The target is an antibiotic biosynthesis monooxygenase from the Terrabacteria group. Its site combines an arginine-rich helical surface with neighboring strands and loops.

Target sequence: MYGLHGRIVATPGGGDALVALLLEGADGLADMESCRLYVISRDLKDPDAAWITEVWTDRAAHDASLKDERVREVIRRARPLIASMSDSMELVPVGGKGL

The starting minibinder, of 78 residues: GKSFSEFQIELVDRFIKEEKDPERRKIAKKYRKEIKKFFKENGNDEEAFYKFLEENILDGEEPASWLYLNLLPHPPSQ

Predicted starting complex, target first:
């Protein structure tokens, strides 16, 4: 399995709009069986920051999702709201509950 | 503040500085040159830049999704 975990900080005041767009992206993944987990979380300490936690069957499946036009369209709309990205990690999920 | 091109070059430079995989650093340095060439030829055209990233970094001969994702931030609007 292939995991991603990272923090996205929206432009000031943009946290709600960013989260809404990230949730639209997650809806576009609903019929991708290769996406095992896609969780969008708000940062409790910063209303403009969100965290994304992803698990995919493999890296190639994640890379293929970035070529899906529905995913690309959401990314294009989200980009003006993304002020920074930090704490990004590529991970090898080894198990756990909910997978 | 910083121009769009300056902001984007800083993102690439931060990635190169922090990346521990020498093969990824090599690829990122190659794309840094292509990004500078893009801005020289096209100016600060933001939509054209993000289309360039899709076509060349994500869809290109050496796909680099890990770099593409790190270049998504946008400077704040005034």
């Amino acid at each position: 399995m292939y995991g991603l975990h990272g923090r996205i900080v929206a432009t000031p005041g943009g946290g709600d709009a960013l989260v809404a767009l990230l949730l639209e992206g997650a809806d576009g993944l609903a019929d991708m069986e290769s996406c095992r987990l896609y969780v969008i979380s708000r940062d409790l300490k910063d209303p403009d920051a969100a965290w994304i936690t992803e698990v995919w069957t493999d890296r190639a499946a994640h890379d293929a999702s970035l070529k899906d036009e529905r995913v690309r369209e959401v990314i294009r709309r989200a980009r003006p709201l993304i002020a920074s990205m930090s704490d990004s990690m590529e991970l090898v999920p080894v198990g756990g509950k909910g997978l | 503040g910083k121009s769009f091109s300056e902001f984007q070059i800083e993102l690439v430079d931060r990635f190169i500085k922090e990346e521990k995989d020498p093969e990824r650093r090599k690829i990122a340095k190659k794309y840094r040159k292509e990004i500078k060439k893009f801005f020289k030829e096209n100016g600060n055209d933001e939509e054209a830049f993000y289309k360039f990233l899709e076509e060349n970094i994500l869809d290109g001969e050496e796909p680099a999704s890990w770099l593409y994702l790190n270049l998504l931030p946008h400077p704040p609007s005034q």

All structures and binding effects here are computed, and would need experiments to confirm them. Every substitution is in the binder, and target residues are marked as such. Each trial modifies the current lead, initially the starting design, and only improvements carry forward.

Take Gln8→Lys, Lys51→Glu and Asp59→Ser. Of the old residues, only Asp59, in a loop, has a steady contact, a salt bridge to target Arg72. The claim is that this variant binds better: agree or disagree? Disagree; it is predicted to be about equal. Ser59 only grazes target Lys67 and Arg72, so that bridge may be dispensable.

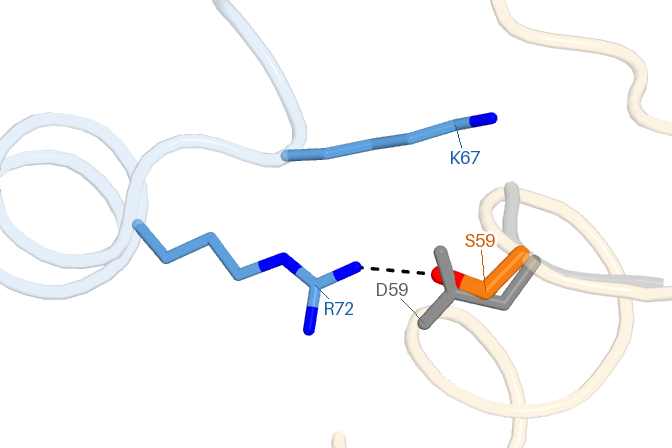
Asp59→Ser near target Lys67 and Arg72, with the old side chain gray, the new one orange and target residues blue. Each close-up shows one of several predicted models, with close polar atoms joined by dashes; the text goes by what most predictions agree on, which may be fewer bonds.

Phe7 brushes target Ala83, Glu54 in helix 3 pairs with target Arg72, Arg76 and Arg79, and Leu69 in helix 4 rests on target Leu66. Should you expect Phe7→Tyr, Glu54→Asp and Leu69→Asp to leave binding intact, or change it? Expect a change for the worse. Tyr7 alters little, Asp54 touches target Arg72 but loses the bridges, and Asp69 hardly makes contact. Shorter reach and lost hydrophobic packing are plausible causes.

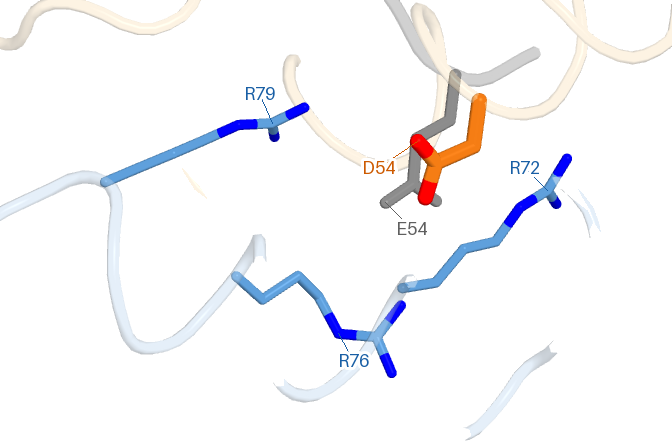
Glu54→Asp beside target Arg72, Arg76 and Arg79.

Arg24 pairs with target Glu90 while lying near target Arg59, and Tyr68 skims target Ile75 and Arg79. Does a variant with Arg24→Ile, Tyr68→Lys and Leu69→Phe bind less well than the current lead? Yes, far less well in the prediction, which cannot place it reliably. Removing a salt bridge and bringing lysine near arginine may both hurt.

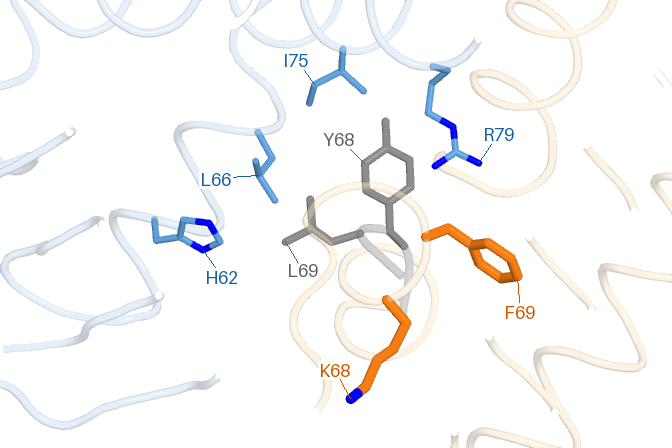
Leu69→Phe and Tyr68→Lys with target His62, Leu66, Ile75 and Arg79.

Tyr50 lies against target Arg79, and Leu69 against target Leu66. What do Tyr50→Arg and Leu69→Phe do to affinity? They are predicted to lower it. Arg50 presses against target Arg76, suggesting charge repulsion, while Phe69 shifts to target Ile75 and Met85. Either could be responsible.

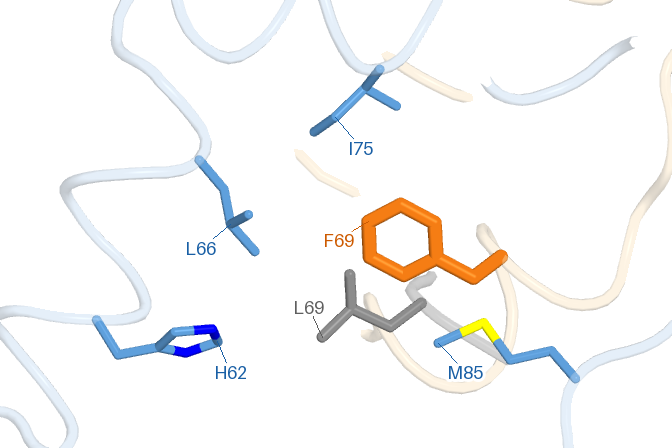
Leu69→Phe among target His62, Leu66, Ile75 and Met85.

Arg24→Gln, Glu54→Asn and Leu69→Met replace the partners of target Glu90, the arginine cluster and target Leu66. This makes a better binder: agree or disagree? Disagree; computed binding is far worse. No dependable arrangement emerges, perhaps because neutral amides cannot replace the salt bridges.

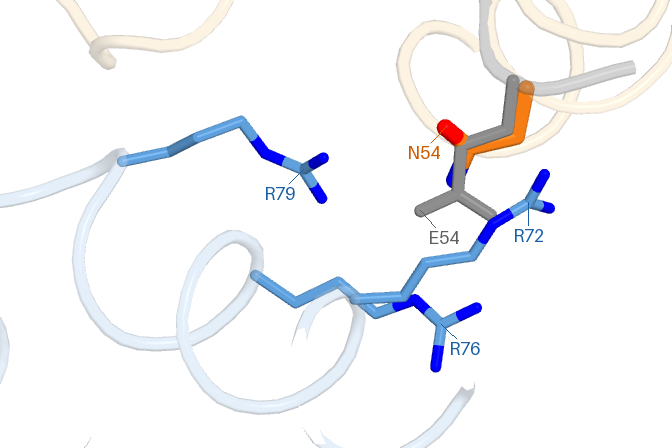
Glu54→Asn, overlaid on the earlier pose, with target Arg72, Arg76 and Arg79.

Ser65 hydrogen-bonds to target Asp63, while Asp59 and Tyr68 lie by the target's arginines. Should you expect Asp59→Gln, Ser65→Arg and Tyr68→Trp to preserve binding or change it? Expect it to become much worse. The placement is too uncertain to explain why, though two larger side chains could crowd helix 4.

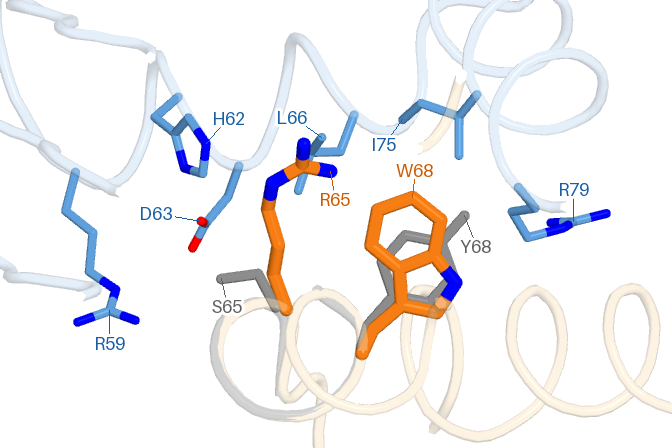
Ser65→Arg and Tyr68→Trp, overlaid on the earlier pose, near target Asp63, Leu66, Ile75 and Arg79.

His74 touches target Pro80 and shares a backbone hydrogen bond with target Ile82. Do Asp59→Ser, Ser65→Leu and His74→Gly weaken binding? Yes, as modelled. Ser59 hydrogen-bonds to target Arg72 and Leu65 meets target Leu66, but Gly74 holds no steady contact. Glycine's flexibility may loosen the binder's tail.

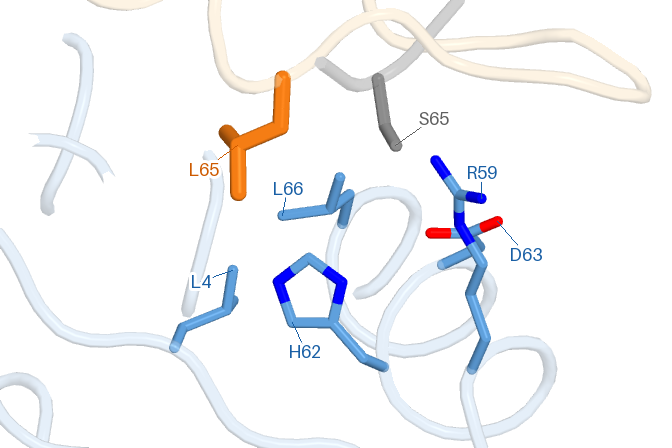
Ser65→Leu near target His62, Asp63 and Leu66.

Leu58 rests on target Leu66, Leu72 on target Ile75 and Arg79, and Glu54 bridges to the arginines. What do Glu54→Ile, Leu58→Gln and Leu72→Glu do to affinity? Predicted affinity falls sharply, leaving no trustworthy complex. The trial probably sacrifices both charge pairing and nonpolar packing.

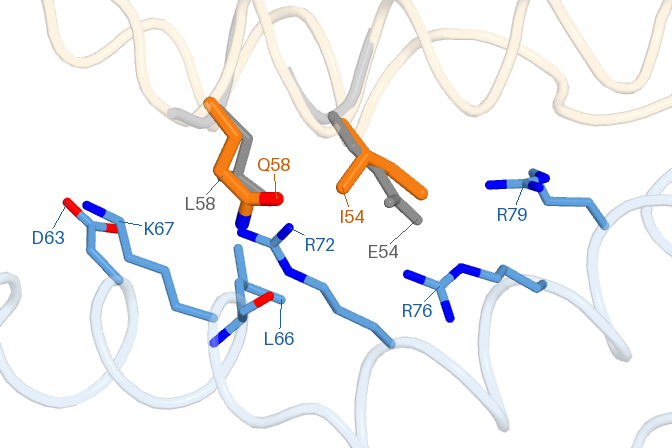
Glu54→Ile and Leu58→Gln, overlaid on the earlier pose, near target Leu66, Arg72, Arg76 and Arg79.

Pro73 nestles against target Ile82, Ser84 and Met85. Suppose Glu54→Leu, Leu58→Phe and Pro73→His are said to improve binding: do you agree? Disagree; the prediction is far worse, and the binder's position is unresolved. Losing the acid or proline's compact, rigid ring could contribute.

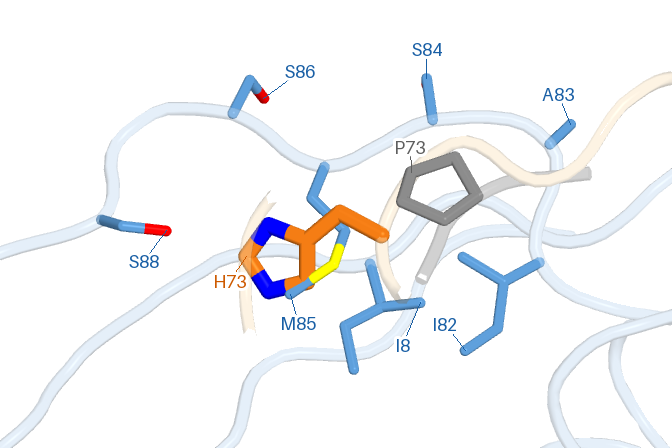
Pro73→His, overlaid on the earlier pose, near target Ile82, Ser84 and Met85.

Glu54→Asp, Ser65→Asp and His74→Asp alter contacts with the target's arginines, Asp63 and Pro80. Should binding stay intact or change? It is predicted to change greatly, for the worse. Without a reliable structure, repulsion between Asp65 and target Asp63 is only a guess, as is insufficient reach from Asp54.

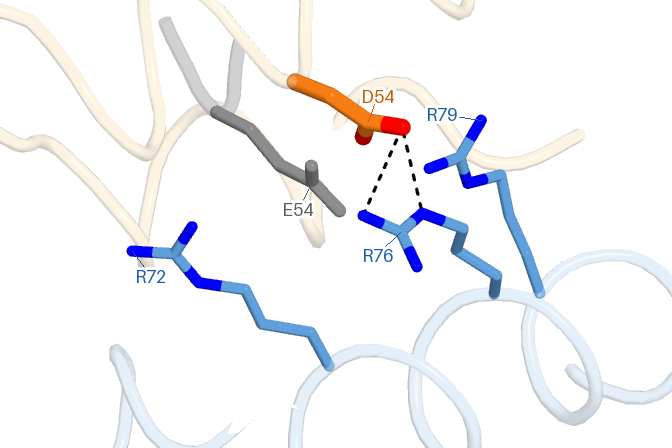
Glu54→Asp with target Arg72, Arg76 and Arg79.

Tyr50 leans on target Arg79, and His74 on target Pro80. Does the Tyr50→Phe and His74→Asn variant bind less well? No, it is predicted to bind better, and becomes the current lead. Phe50 keeps the packing, while Asn74 retains the backbone link and adds hydrogen bonds to the backbone of target Arg79, Pro80 and Ile82. These may explain the gain, though neither substitution is tested alone.

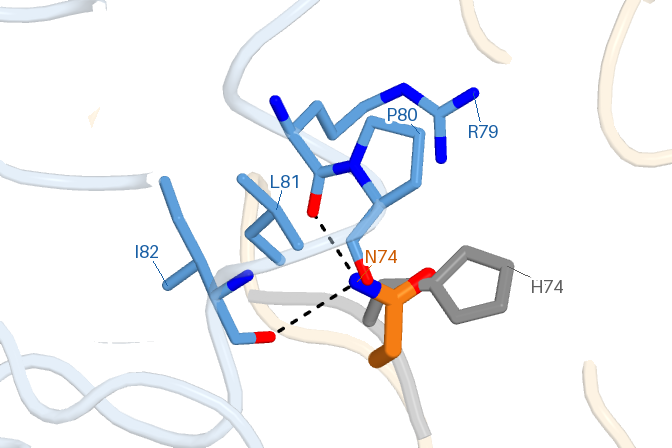
His74→Asn beside target Arg79, Pro80, Leu81 and Ile82.

Arg24, Phe50 and Glu54 now engage target Glu90, Arg79 and Arg76, respectively. What do Arg24→Glu, Phe50→Gln and Glu54→Leu do to affinity? They lower the computed affinity steeply. No convincing fit is found, plausibly because both salt bridges and an aromatic contact are given up.

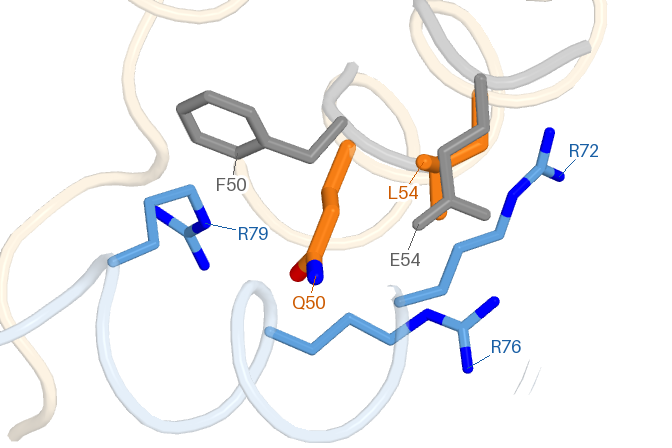
Glu54→Leu and Phe50→Gln, overlaid on the earlier pose, with target Arg72, Arg76 and Arg79.

Glu18 and Asn70 lack steady target contacts, while Ser65 bonds to target Asp63. Glu18→Lys, Ser65→Gln and Asn70→Gln give a better binder: agree or disagree? Agree; predicted binding improves, and all three carry forward. Lys18 pairs with target Asp87, Gln65 lies against target Asp63 and Leu66, and Gln70 hydrogen-bonds to target Ser88 and the backbone of target Ser86. Complementary charge and longer reach appear to widen the interface.

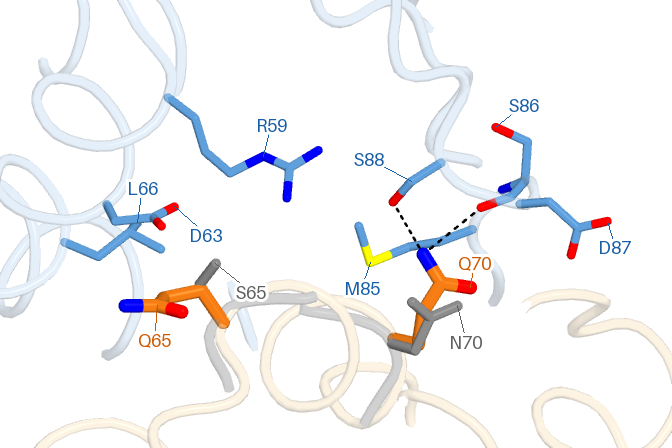
Ser65→Gln and Asn70→Gln near target Asp63, Leu66, Ser86 and Ser88.

Gln8, Lys51 and Trp66 have no lasting contact with the target. Should you expect Gln8→Lys, Lys51→Glu and Trp66→Gln to leave binding intact or change it? Expect a change for the better; this becomes the current lead. Gln66 hydrogen-bonds to target Tyr2 and Ser88 and touches target Glu90, a likely benefit. Lys8 and Glu51 make no steady contact but could act indirectly. Elsewhere, Glu47 gains a bridge to target Arg79, Asp59 moves from target Arg72 toward target Lys67, and Gln70 loses its bond to target Ser88.

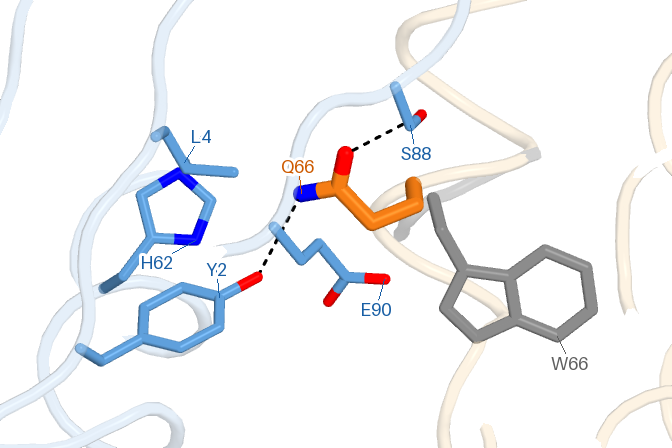
Trp66→Gln near target Tyr2, Ser88 and Glu90.

Phe50 contacts target Arg79, Glu62 pairs with target Arg59, and Gln70 reaches target Ser86 and Asp87. Does a variant with Phe50→Tyr, Glu62→Gly and Gln70→Asn bind less well? Yes, according to the prediction. Tyr50 keeps its contact, Gly62 has none, and Asn70 bonds to target Ser88 instead. The missing salt bridge and backbone bond may both matter.

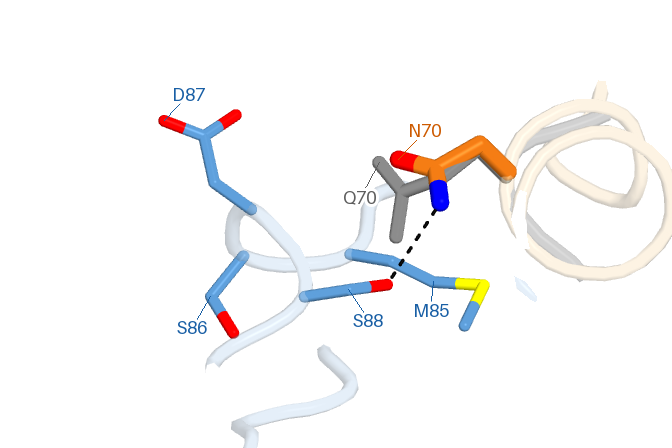
Gln70→Asn beside target Met85, Ser86, Asp87 and Ser88.

Lys18 pairs with target Asp87, and Gln66 bonds to target Tyr2 and Ser88. What do Lys18→Asn and Gln66→Trp do to affinity? Modelled affinity drops greatly. Neither replacement holds a steady contact, Arg14 loses its bridge to target Asp87, and Asp59 returns to target Arg72. This suggests that the polar contacts around target Asp87 and Ser88 together form an anchor.

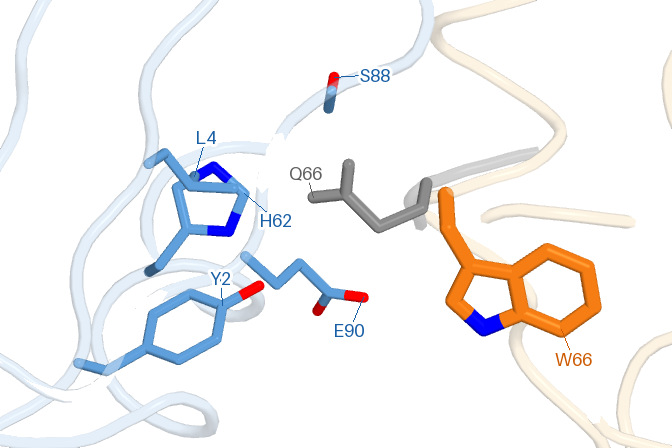
Gln66→Trp near target Tyr2, Ser88 and Glu90.

Phe50 rests on target Arg79, while Asp59 and Glu62 pair with target Lys67 and Arg59. Phe50→Leu, Asp59→Gln and Glu62→Gln improve on the current lead: agree or disagree? Disagree; predicted binding is worse. Each still touches its partner, and Gln62 hydrogen-bonds to target Asp63, but both salt bridges vanish and Gln70 slips off target Asp87. Lost charge pairing is a reasonable explanation.

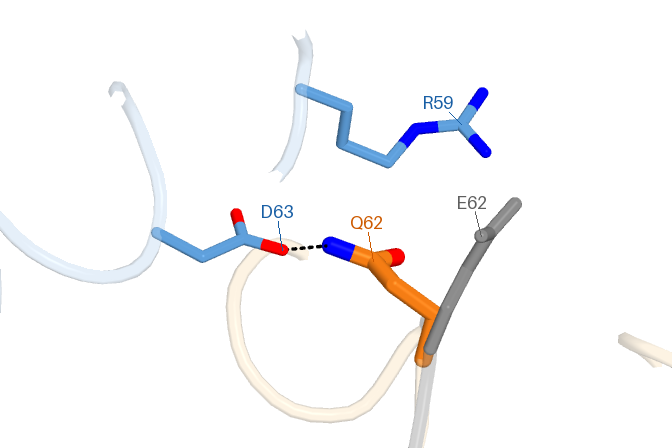
Glu62→Gln with target Arg59 and Asp63.

The best design overall carries Gln8→Lys, Glu18→Lys, Tyr50→Phe, Lys51→Glu, Ser65→Gln, Trp66→Gln, Asn70→Gln and His74→Asn. It is predicted to bind far better than the start, with a confidently modelled interface.

Its sequence: GKSFSEFKIELVDRFIKKEKDPERRKIAKKYRKEIKKFFKENGNDEEAFFEFLEENILDGEEPAQQLYLQLLPNPPSQ

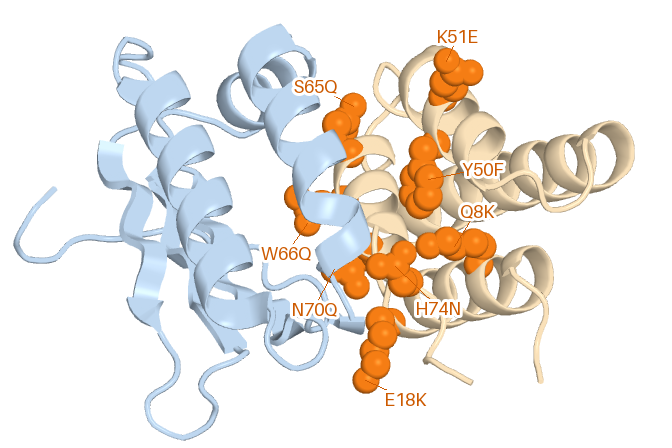
The final complex, with the target pale blue, the binder pale orange and the changed side chains as orange spheres.

For this target, the predictions favor a nonpolar center bordered by matched charges. Binder Leu58 and Leu69 cover target Leu66, Leu72 and Pro73 cover target Ile75, Ile82 and Met85, and Phe50 lies against target Arg79. Acids at binder positions 47, 54, 59 and 62 suit the target's basic helical surface, while binder Arg14, Lys18 and Arg24 complement target Asp87 and Glu90. Amides complete the fit: Gln65 for packing, Gln66 for the target's hydroxyl groups, and Gln70 and Asn74 for its exposed backbone.

The predictions disfavor shortening or neutralizing binder Glu54, putting charges in place of the central leucines, facing the target's arginines with positive side chains, and using tryptophan at binder position 66 or glycine at 62 or 74. Because every trial combines substitutions, these preferences are inferences about individual positions.